Student: The target is a PRC-barrel domain-containing protein from Streptomycetaceae: MESSNWTYRQGTGYQSGMDLAGFEVEATDGRIGKVDKHDDETDARHILVDIGRWIFGRQALLPVGMILKVDPVDRVVYVDRSKDAIKNAPEYDRDRLDGTPDYYQQVSGYYFPGPL

The starting design is a 77-residue minibinder: DNLSPEERRREIARLEVRYAELLAQNEALSGTFRAYKRRRKSPGDNDPPGYKAYMARFTAISDQINAVRARIAELRQ

Structure prediction before any mutation:
Amino acid sequence: MESSNWTYRQGTGYQSGMDLAGFEVEATDGRIGKVDKHDDETDARHILVDIGRWIFGRQALLPVGMILKVDPVDRVVYVDRSKDAIKNAPEYDRDRLDGTPDYYQQVSGYYFPGPL
Amino acid sequence: DNLSPEERRREIARLEVRYAELLAQNEALSGTFRAYKRRRKSPGDNDPPGYKAYMARFTAISDQINAVRARIAELRQ
């Protein structure tokens, strides 16, 4: 229903085939981590961001619809959420993601809630 | 609203020009922001209000870009 949440906004500068792994990720209030993996092959396109600076061993799954801009020169991805919003998102657990579309729905509902 | 086929084509052309202008503004903002980040002199110069202002400008341009694209798509149906 909210498939645009998992697609790139127009004007980000993203081009199909770019691999965002290794890019710095900057929230609205500064750097939050680095892209560990970039999944551009499924319907739920996202980046996995290493936020271990804040929570040891923790990754955050960010739908690509959050991306405002990709800077391939400085290798930075800018997203439209704060550090706290990202830290408070549903916890990513790679061991529990197999066959669980509910996690993607939880993430989508967290970042893109409907009208209040 | 009820545009003739000719008026519709002209409006799409105008919006395509506007879209290109917004893309150029977005790229210029990216360059300005990059320069801002590189001129920081100390950790305290990572001024959160200044940084947030740049991010708000990116958001505003993104919203305008996507509204223009949505309007073009609407006119092409």
């Amino acid at each position: 229903m909210e498939s645009s949440n998992w697609t790139y906004r127009q004007g980000t500068g993203y081009q199909s085939g770019m691999d965002l792994a290794g890019f710095e990720v900057e929230a609205t209030d500064g750097r939050i981590g680095k892209v560990d993996k970039h999944d551009d092959e499924t319907d739920a396109r996202h980046i996995l961001v290493d936020i271990g600076r804040w929570i040891f061993g923790r990754q955050a799954l960010l739908p690509v619809g959050m991306i405002l801009k990709v800077d391939p020169v400085d290798r930075v991805v800018y997203v439209d959420r704060s550090k706290d919003a990202i830290k408070n998102a549903p916890e990513y657990d790679r061991d529990r993601l197999d066959g669980t579309p509910d996690y993607y729905q939880q993430v989508s509902g967290y970042y893109f809630p409907g009208p209040l | 609203d009820n545009l003739s086929p000719e008026e519709r084509r002209r409006e799409i052309a105008r919006l395509e020009v506007r879209y290109a202008e917004l893309l150029a503004q977005n790229e210029a903002l990216s360059g300005t922001f990059r320069a801002y980040k590189r001129r920081r002199k100390s950790p305290g110069d990572n001024d959160p209000p200044g940084y947030k202002a740049y991010m708000a400008r990116f958001t505003a341009i993104s919203d305008q870009i996507n509204a223009v694209r949505a309007r073009i798509a609407e006119l092409r149906q």

Where do they meet?

Tutor: Two binder helices lie across target strands carrying Glu26, Lys69, Asp71 and Tyr78, and loops carrying Gln10, Thr28 and Asp74. All structures and binding outcomes here are computed, not measured.

Student: The first step combines R34Q, Y51H and N66P. Binder Arg34 forms salt bridges with target Asp71 and Asp74. Tyr51 hydrogen-bonds to target Glu26 and the Ala27 backbone and rests on Thr28 through Gly30, while Asn66 bonds to the target's Gln10 backbone. What happens?

Tutor: Computed binding goes down sharply, and no reliable pose emerges. Proline may disrupt the second helix, but the three effects cannot be separated here.

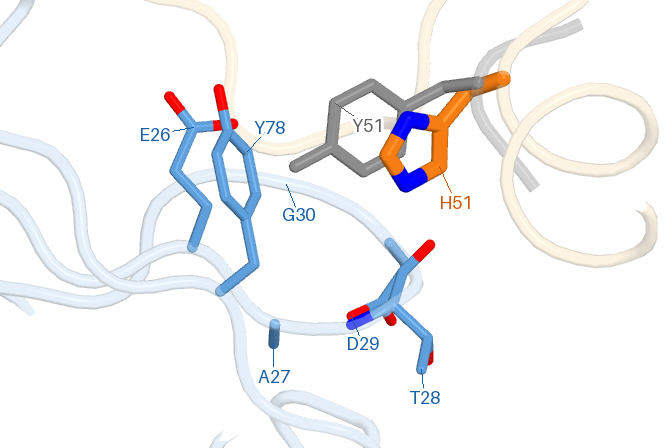
Y51H, overlaid on the earlier pose, with the old side chain gray, the new one orange, and target residues including Glu26, Thr28 and Tyr78 blue. Each close-up shows one of several predicted models, with close polar atoms joined by dashes; the text follows the consensus of the predictions, so the two can differ.

Student: What about R34Q alone, at the arginine paired with target Asp71 and Asp74?

Tutor: It is a far poorer predicted binder than the start, with no dependable placement. In this design, those aspartates seem to need a positive partner, and glutamine is neutral.

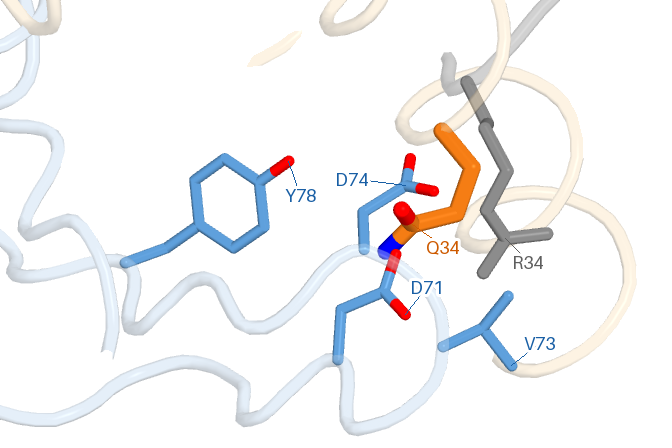
R34Q, overlaid on the earlier pose, near target Asp71, Val73, Asp74 and Tyr78.

Student: And R34K, facing the same aspartates?

Tutor: Predicted affinity is much lower, and the pose is again uncertain. Charge alone apparently falls short here; arginine's longer reach and broad hydrogen-bonding tip may matter too.

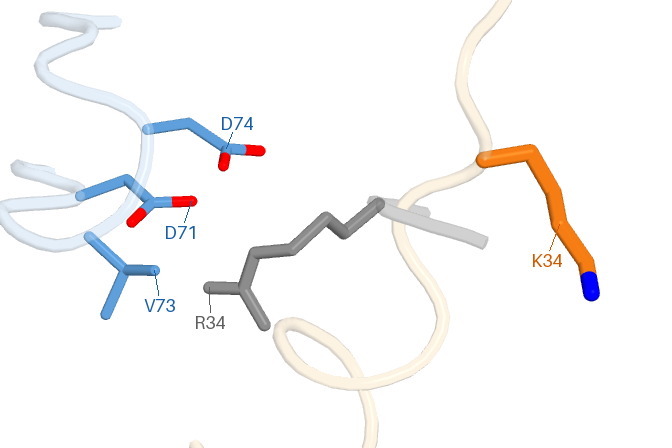
R34K, overlaid on the earlier pose, near target Asp71, Val73 and Asp74.

Student: S62L changes a second-helix serine that grazes target Arg9 and Leu68. How does it fare?

Tutor: By the model, it is far less likely to bind and has no convincing pose. Leucine may be too bulky for that space. The start remains the running best.

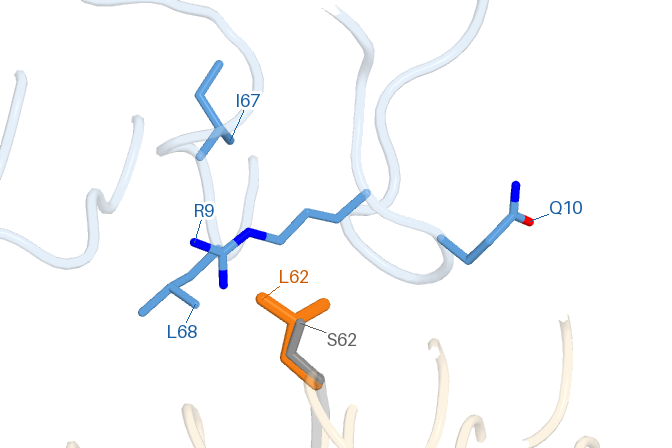
S62L, overlaid on the earlier pose, near target Arg9, Gln10, Ile67 and Leu68.

Student: S30W changes a first-helix serine that grazes target Lys69. How does it fare?

Tutor: Predicted affinity increases greatly, making this the running best. Trp30 lies against target Lys69, Asp71 and Tyr78, probably covering strand surface that serine leaves open. Elsewhere, binder Tyr19 and Leu23 gain contact with target Gln10, while Asn26 loses its hydrogen bond to the target's Gly11 backbone.

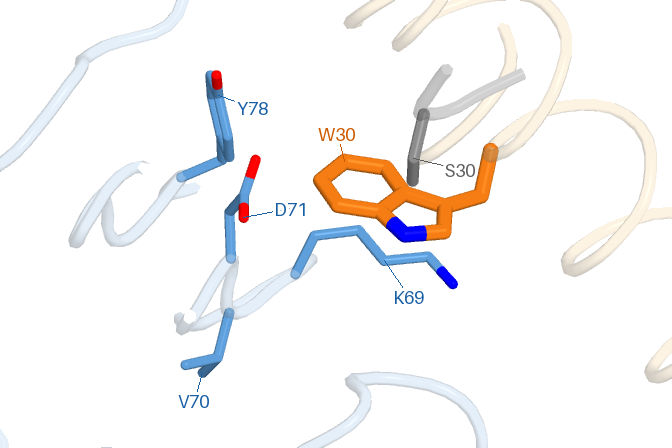
S30W beside target Lys69, Val70, Asp71 and Tyr78.

Student: With Trp30 carried forward, next come E27P, K37I and K52R. Binder Glu27 and Lys52 only brush target Lys69 and Thr28, respectively. Lys37 now forms salt bridges with target Asp71 and Asp74 and a hydrogen bond with Tyr78. What is the result?

Tutor: Computed binding goes down steeply, leaving no trustworthy pose. Isoleucine cannot make lysine's polar contacts, and proline may distort the first helix; either could be responsible.

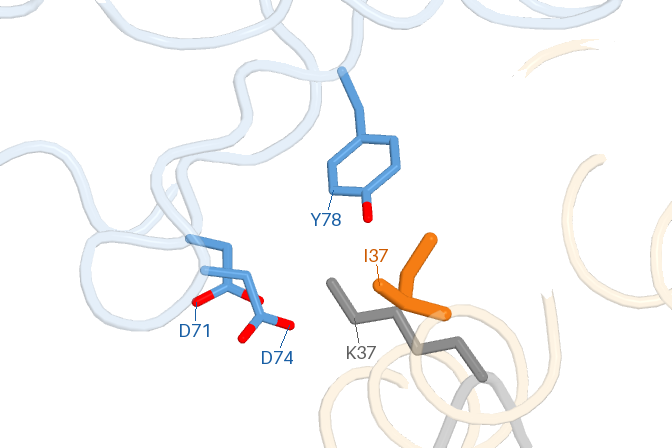
K37I, overlaid on the earlier pose, near target Asp71, Asp74 and Tyr78.

Student: Another step changes that same lysine, with K37F, F58E and T59W. Binder Phe58 rests against target Lys69, and Thr59 lightly touches target Leu68 and Asp80. What follows?

Tutor: This is a much poorer predicted binder, and its placement is unresolved. Lost salt bridges, lost aromatic packing and crowding by tryptophan are all plausible causes, but none is isolated.

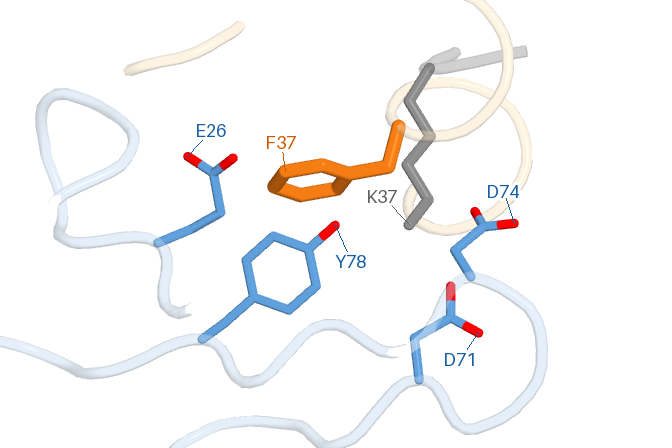
K37F, overlaid on the earlier pose, near target Glu26, Asp71, Asp74 and Tyr78.

Student: What does K52R do alone, at the second-helix lysine brushing target Thr28?

Tutor: Predicted affinity is about the same, so the running best keeps Lys52. Arginine offers the same charge and the same glancing contact. That points to E27P, K37I or both as the trouble in the earlier combination.

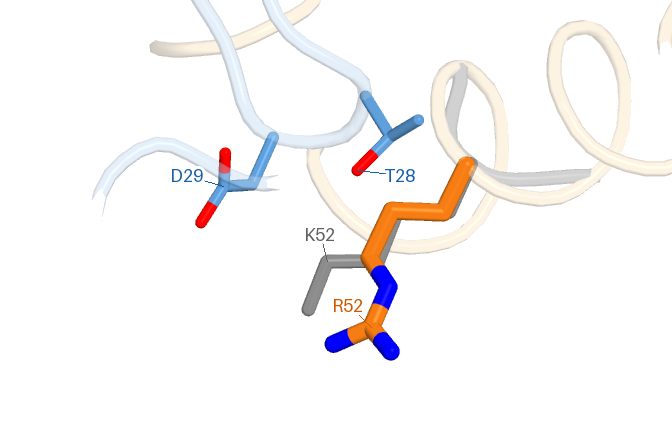
K52R beside target Thr28 and Asp29.

Student: N26D replaces a first-helix asparagine that now hydrogen-bonds to target Lys69. Which way does it go?

Tutor: Predicted affinity decreases. Asp26 forms a salt bridge with Lys69, but binder Tyr19 and Leu23 stop packing against target Gln10, and binder Asp63 loses its salt bridge to target Arg9. Those distant losses may outweigh the local gain.

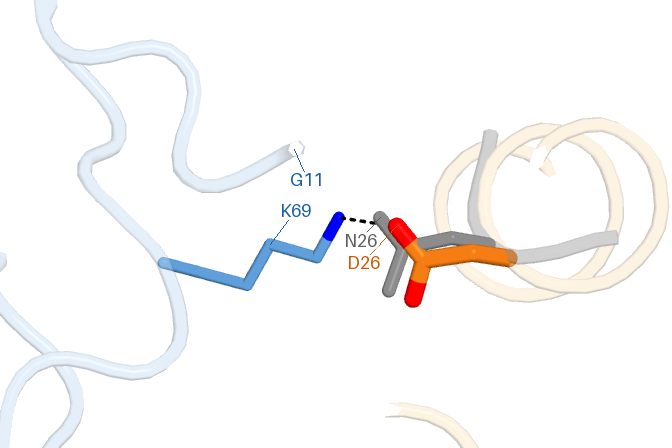
N26D beside target Gly11 and Lys69.

Student: And Y51K? This second-helix tyrosine bonds to the target's Ala27 backbone and lies against its Thr28, Asp29 and Tyr78.

Tutor: The variant is less likely to bind, by the model. Lys51 gains a salt bridge to target Glu26 but gives up the tyrosine's contacts, and binder Tyr19 and Leu23 again lose their packing against target Gln10. A broad ring with a hydroxyl seems to suit this patch better than a flexible charge.

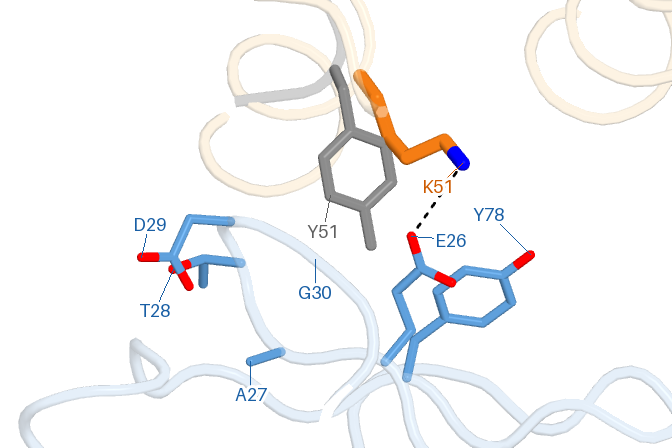
Y51K beside target Glu26 through Gly30 and Tyr78.

Student: What about T59Y, where the threonine just reaches target Leu68 and Asp80?

Tutor: Computed binding goes down. Tyr59 settles against target Arg9, Leu68 and Asp80, but the salt bridge from binder Asp63 to Arg9 disappears. The added packing may not repay the loss of that pair.

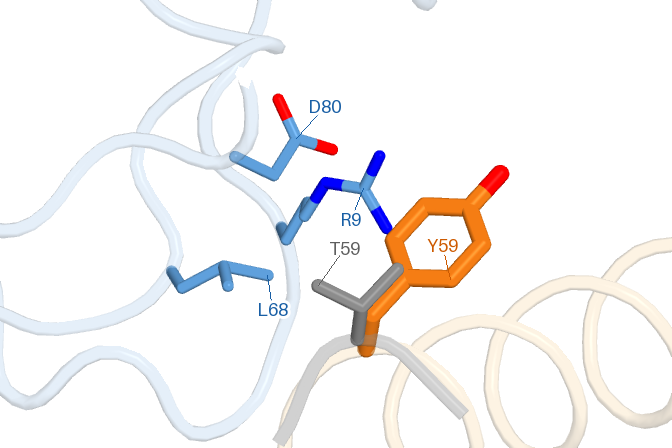
T59Y beside target Arg9, Leu68 and Asp80.

Student: F58H, N66L and R69G all fall in the second helix. Phe58 leans on target Lys69, Asn66 skims target Arg9, and Arg69 rests on target Gln10. How do they do together?

Tutor: Predicted affinity is far lower. His58 contacts target Leu68 instead, and neither Leu66 nor Gly69 holds a steady contact. Hydrogen bonds from binder Tyr19 to target Gln10 and binder Asn26 to target Lys69 also go. Glycine may loosen the helix, though no single substitution can be blamed.

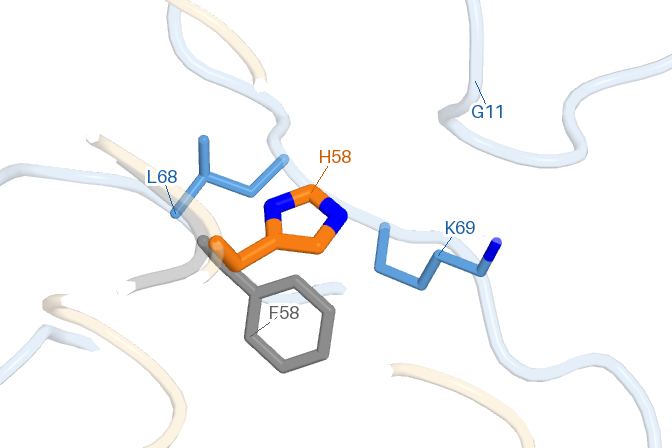
F58H beside target Gly11, Leu68 and Lys69.

Student: F33M replaces a first-helix phenylalanine lying against target Tyr78. What happens?

Tutor: It gives a much poorer predicted binder. Met33 still touches Tyr78, but binder Lys37 trades target Asp71 for Glu26, and binder Tyr19 and Leu23 lose contacts with target Gln10. Phenylalanine's particular shape may seat the helix in a way flexible methionine cannot.

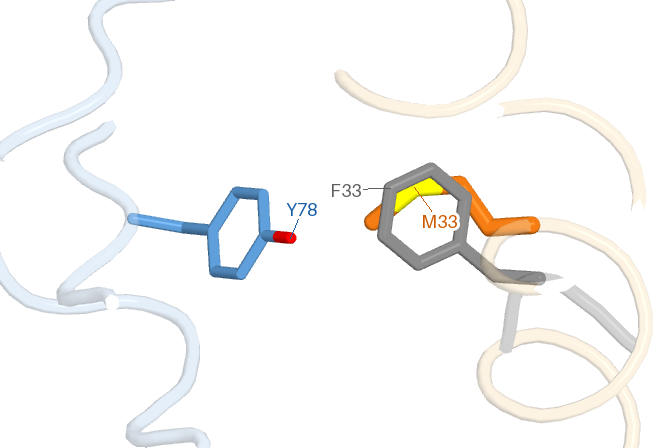
F33M beside target Tyr78.

Student: And W30R, at the tryptophan covering target Lys69, Asp71 and Tyr78?

Tutor: Predicted affinity decreases sharply, with no credible pose. Arginine could in principle pair with Asp71, but it lacks the wide nonpolar face and would bring positive charge near Lys69. The running best is still the start plus S30W.

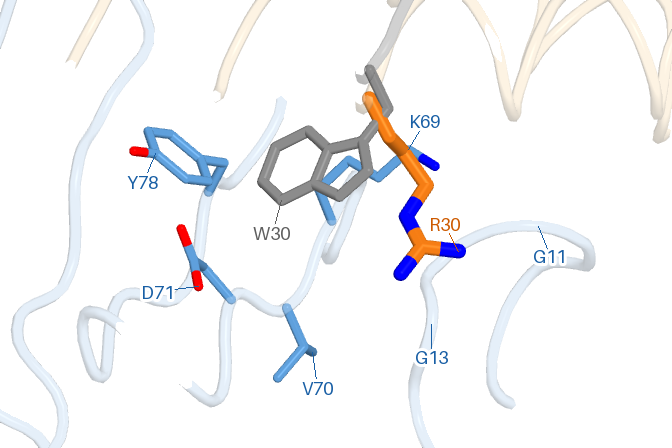
W30R, overlaid on the earlier pose, near target residues including Lys69, Asp71 and Tyr78.

Student: G44A changes a binder loop glycine with no steady target contact. What is the result?

Tutor: Computed binding goes up, and Ala44 joins the running best. It only skims target Glu26, Asp29 and Gly30, and binder Leu23 loses its packing against target Gln10, so contacts hardly explain the gain. Alanine may make the loop less flexible.

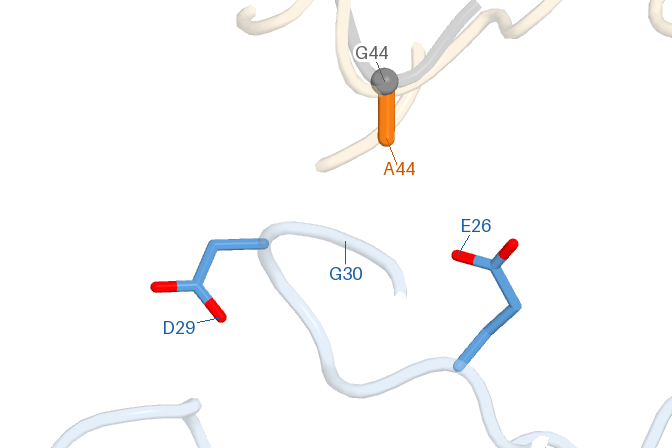
G44A beside target Glu26, Asp29 and Gly30.

Student: G31A changes a first-helix glycine, also with no steady target contact. How does that compare?

Tutor: Computed binding is essentially unchanged, so Gly31 stays. Ala31 makes no lasting contact either, and alanine's usual preference for helices brings no evident benefit.

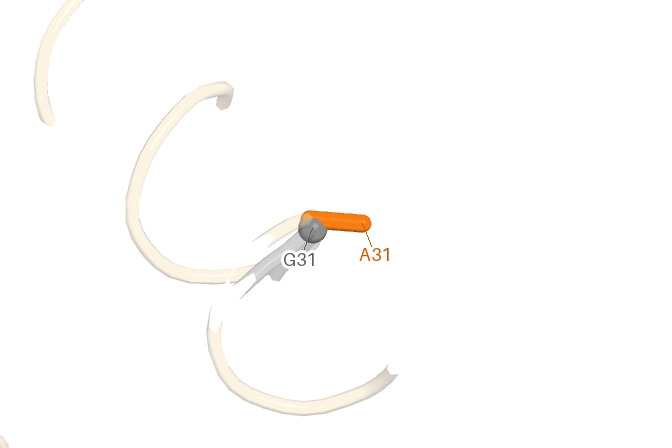
G31A, with no target residue close enough to be drawn.

Student: Next are W30S, F33W and I65L. Binder Trp30 covers target Lys69, Asp71 and Tyr78, Phe33 also meets Tyr78, and Ile65 lies against target Gln10. What follows?

Tutor: By the model, this variant is much less likely to bind. Ser30 hydrogen-bonds to Lys69, which binder Asn26 releases. Trp33 both touches and hydrogen-bonds to Tyr78, and Leu65 stays against Gln10. Losing Trp30 is the likeliest cause, given the earlier S30W step, though the others may contribute.

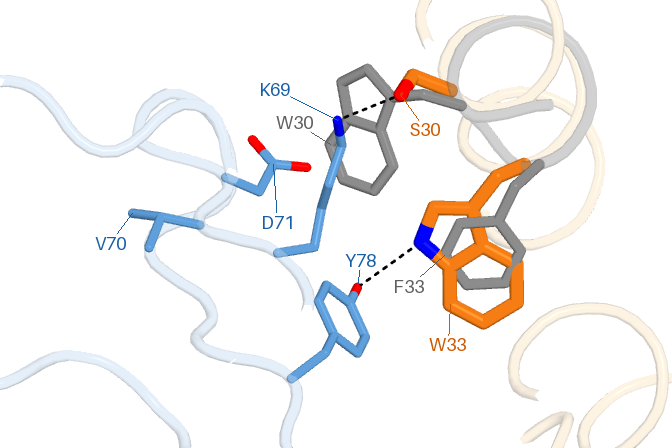
W30S and F33W beside target Lys69, Val70, Asp71 and Tyr78.

Student: What about Y19R, R34Q and R40V? In the first helix, Tyr19 hydrogen-bonds to target Gln10 and Arg34 now only brushes target Asp71 and Val73. Arg40, in the binder's loop, has no steady target contact.

Tutor: This is a better predicted binder and becomes the running best. Arg19 keeps the bond to Gln10, Gln34 hydrogen-bonds to Asp71, and Val40 has no lasting contact. Binder Leu23 returns to Gln10, while Tyr51 leaves target Tyr78. No substitution can take sole credit. R34Q, so costly in the starting design, is probably tolerated because Trp30 is present and binder Lys37 now pairs with Asp71 and Asp74.

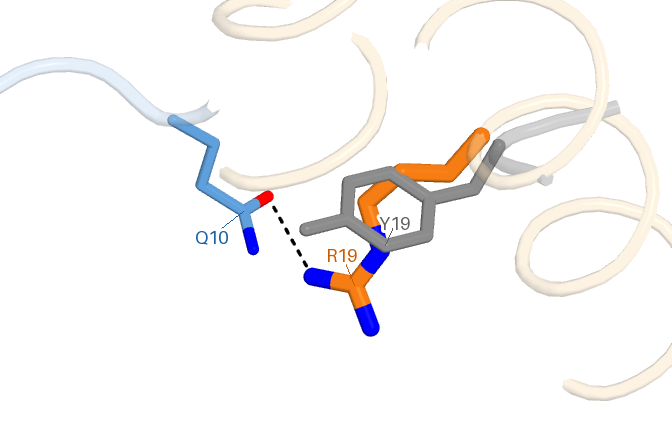
Y19R beside target Gln10.

Student: Which design ranks highest overall?

Tutor: That one, carrying Y19R, S30W, R34Q, R40V and G44A. Its predicted affinity is far higher than the start's, and its interface is modelled with confidence: DNLSPEERRREIARLEVRRAELLAQNEALWGTFQAYKRRVKSPADNDPPGYKAYMARFTAISDQINAVRARIAELRQ

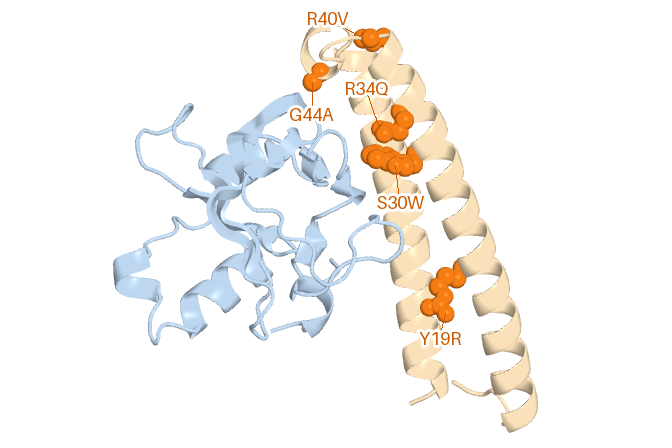
The whole final complex, with the target pale blue, the binder pale orange, and side chains that differ from the start as orange spheres.

Student: So what does this target want from a binder?

Tutor: The predictions favor an aromatic center: tryptophan at binder position 30 over target Lys69, Asp71 and Tyr78, phenylalanine at 33 against Tyr78, and tyrosine at 51 along target Ala27 through Asp29. They also favor a positive partner for target Asp71 and Asp74, supplied by Arg34 at the start and Lys37 later, and alanine over glycine at loop position 44.

Around that center, the best design sets Phe58 against target Leu68 and Lys69, and keeps neutral Asn26 bonded to Lys69. Its Ser62 and Asp63 give target Arg9 polar partners, while its Arg19, Leu23, Ile65 and Arg69 surround target Gln10.

The predictions disfavor bulky replacements at 59 and 62, and trading the central rings for flexible or charged side chains. Helix prolines look risky too, though they appear only in combinations. A new salt bridge or added packing is not favored when it costs established contacts elsewhere.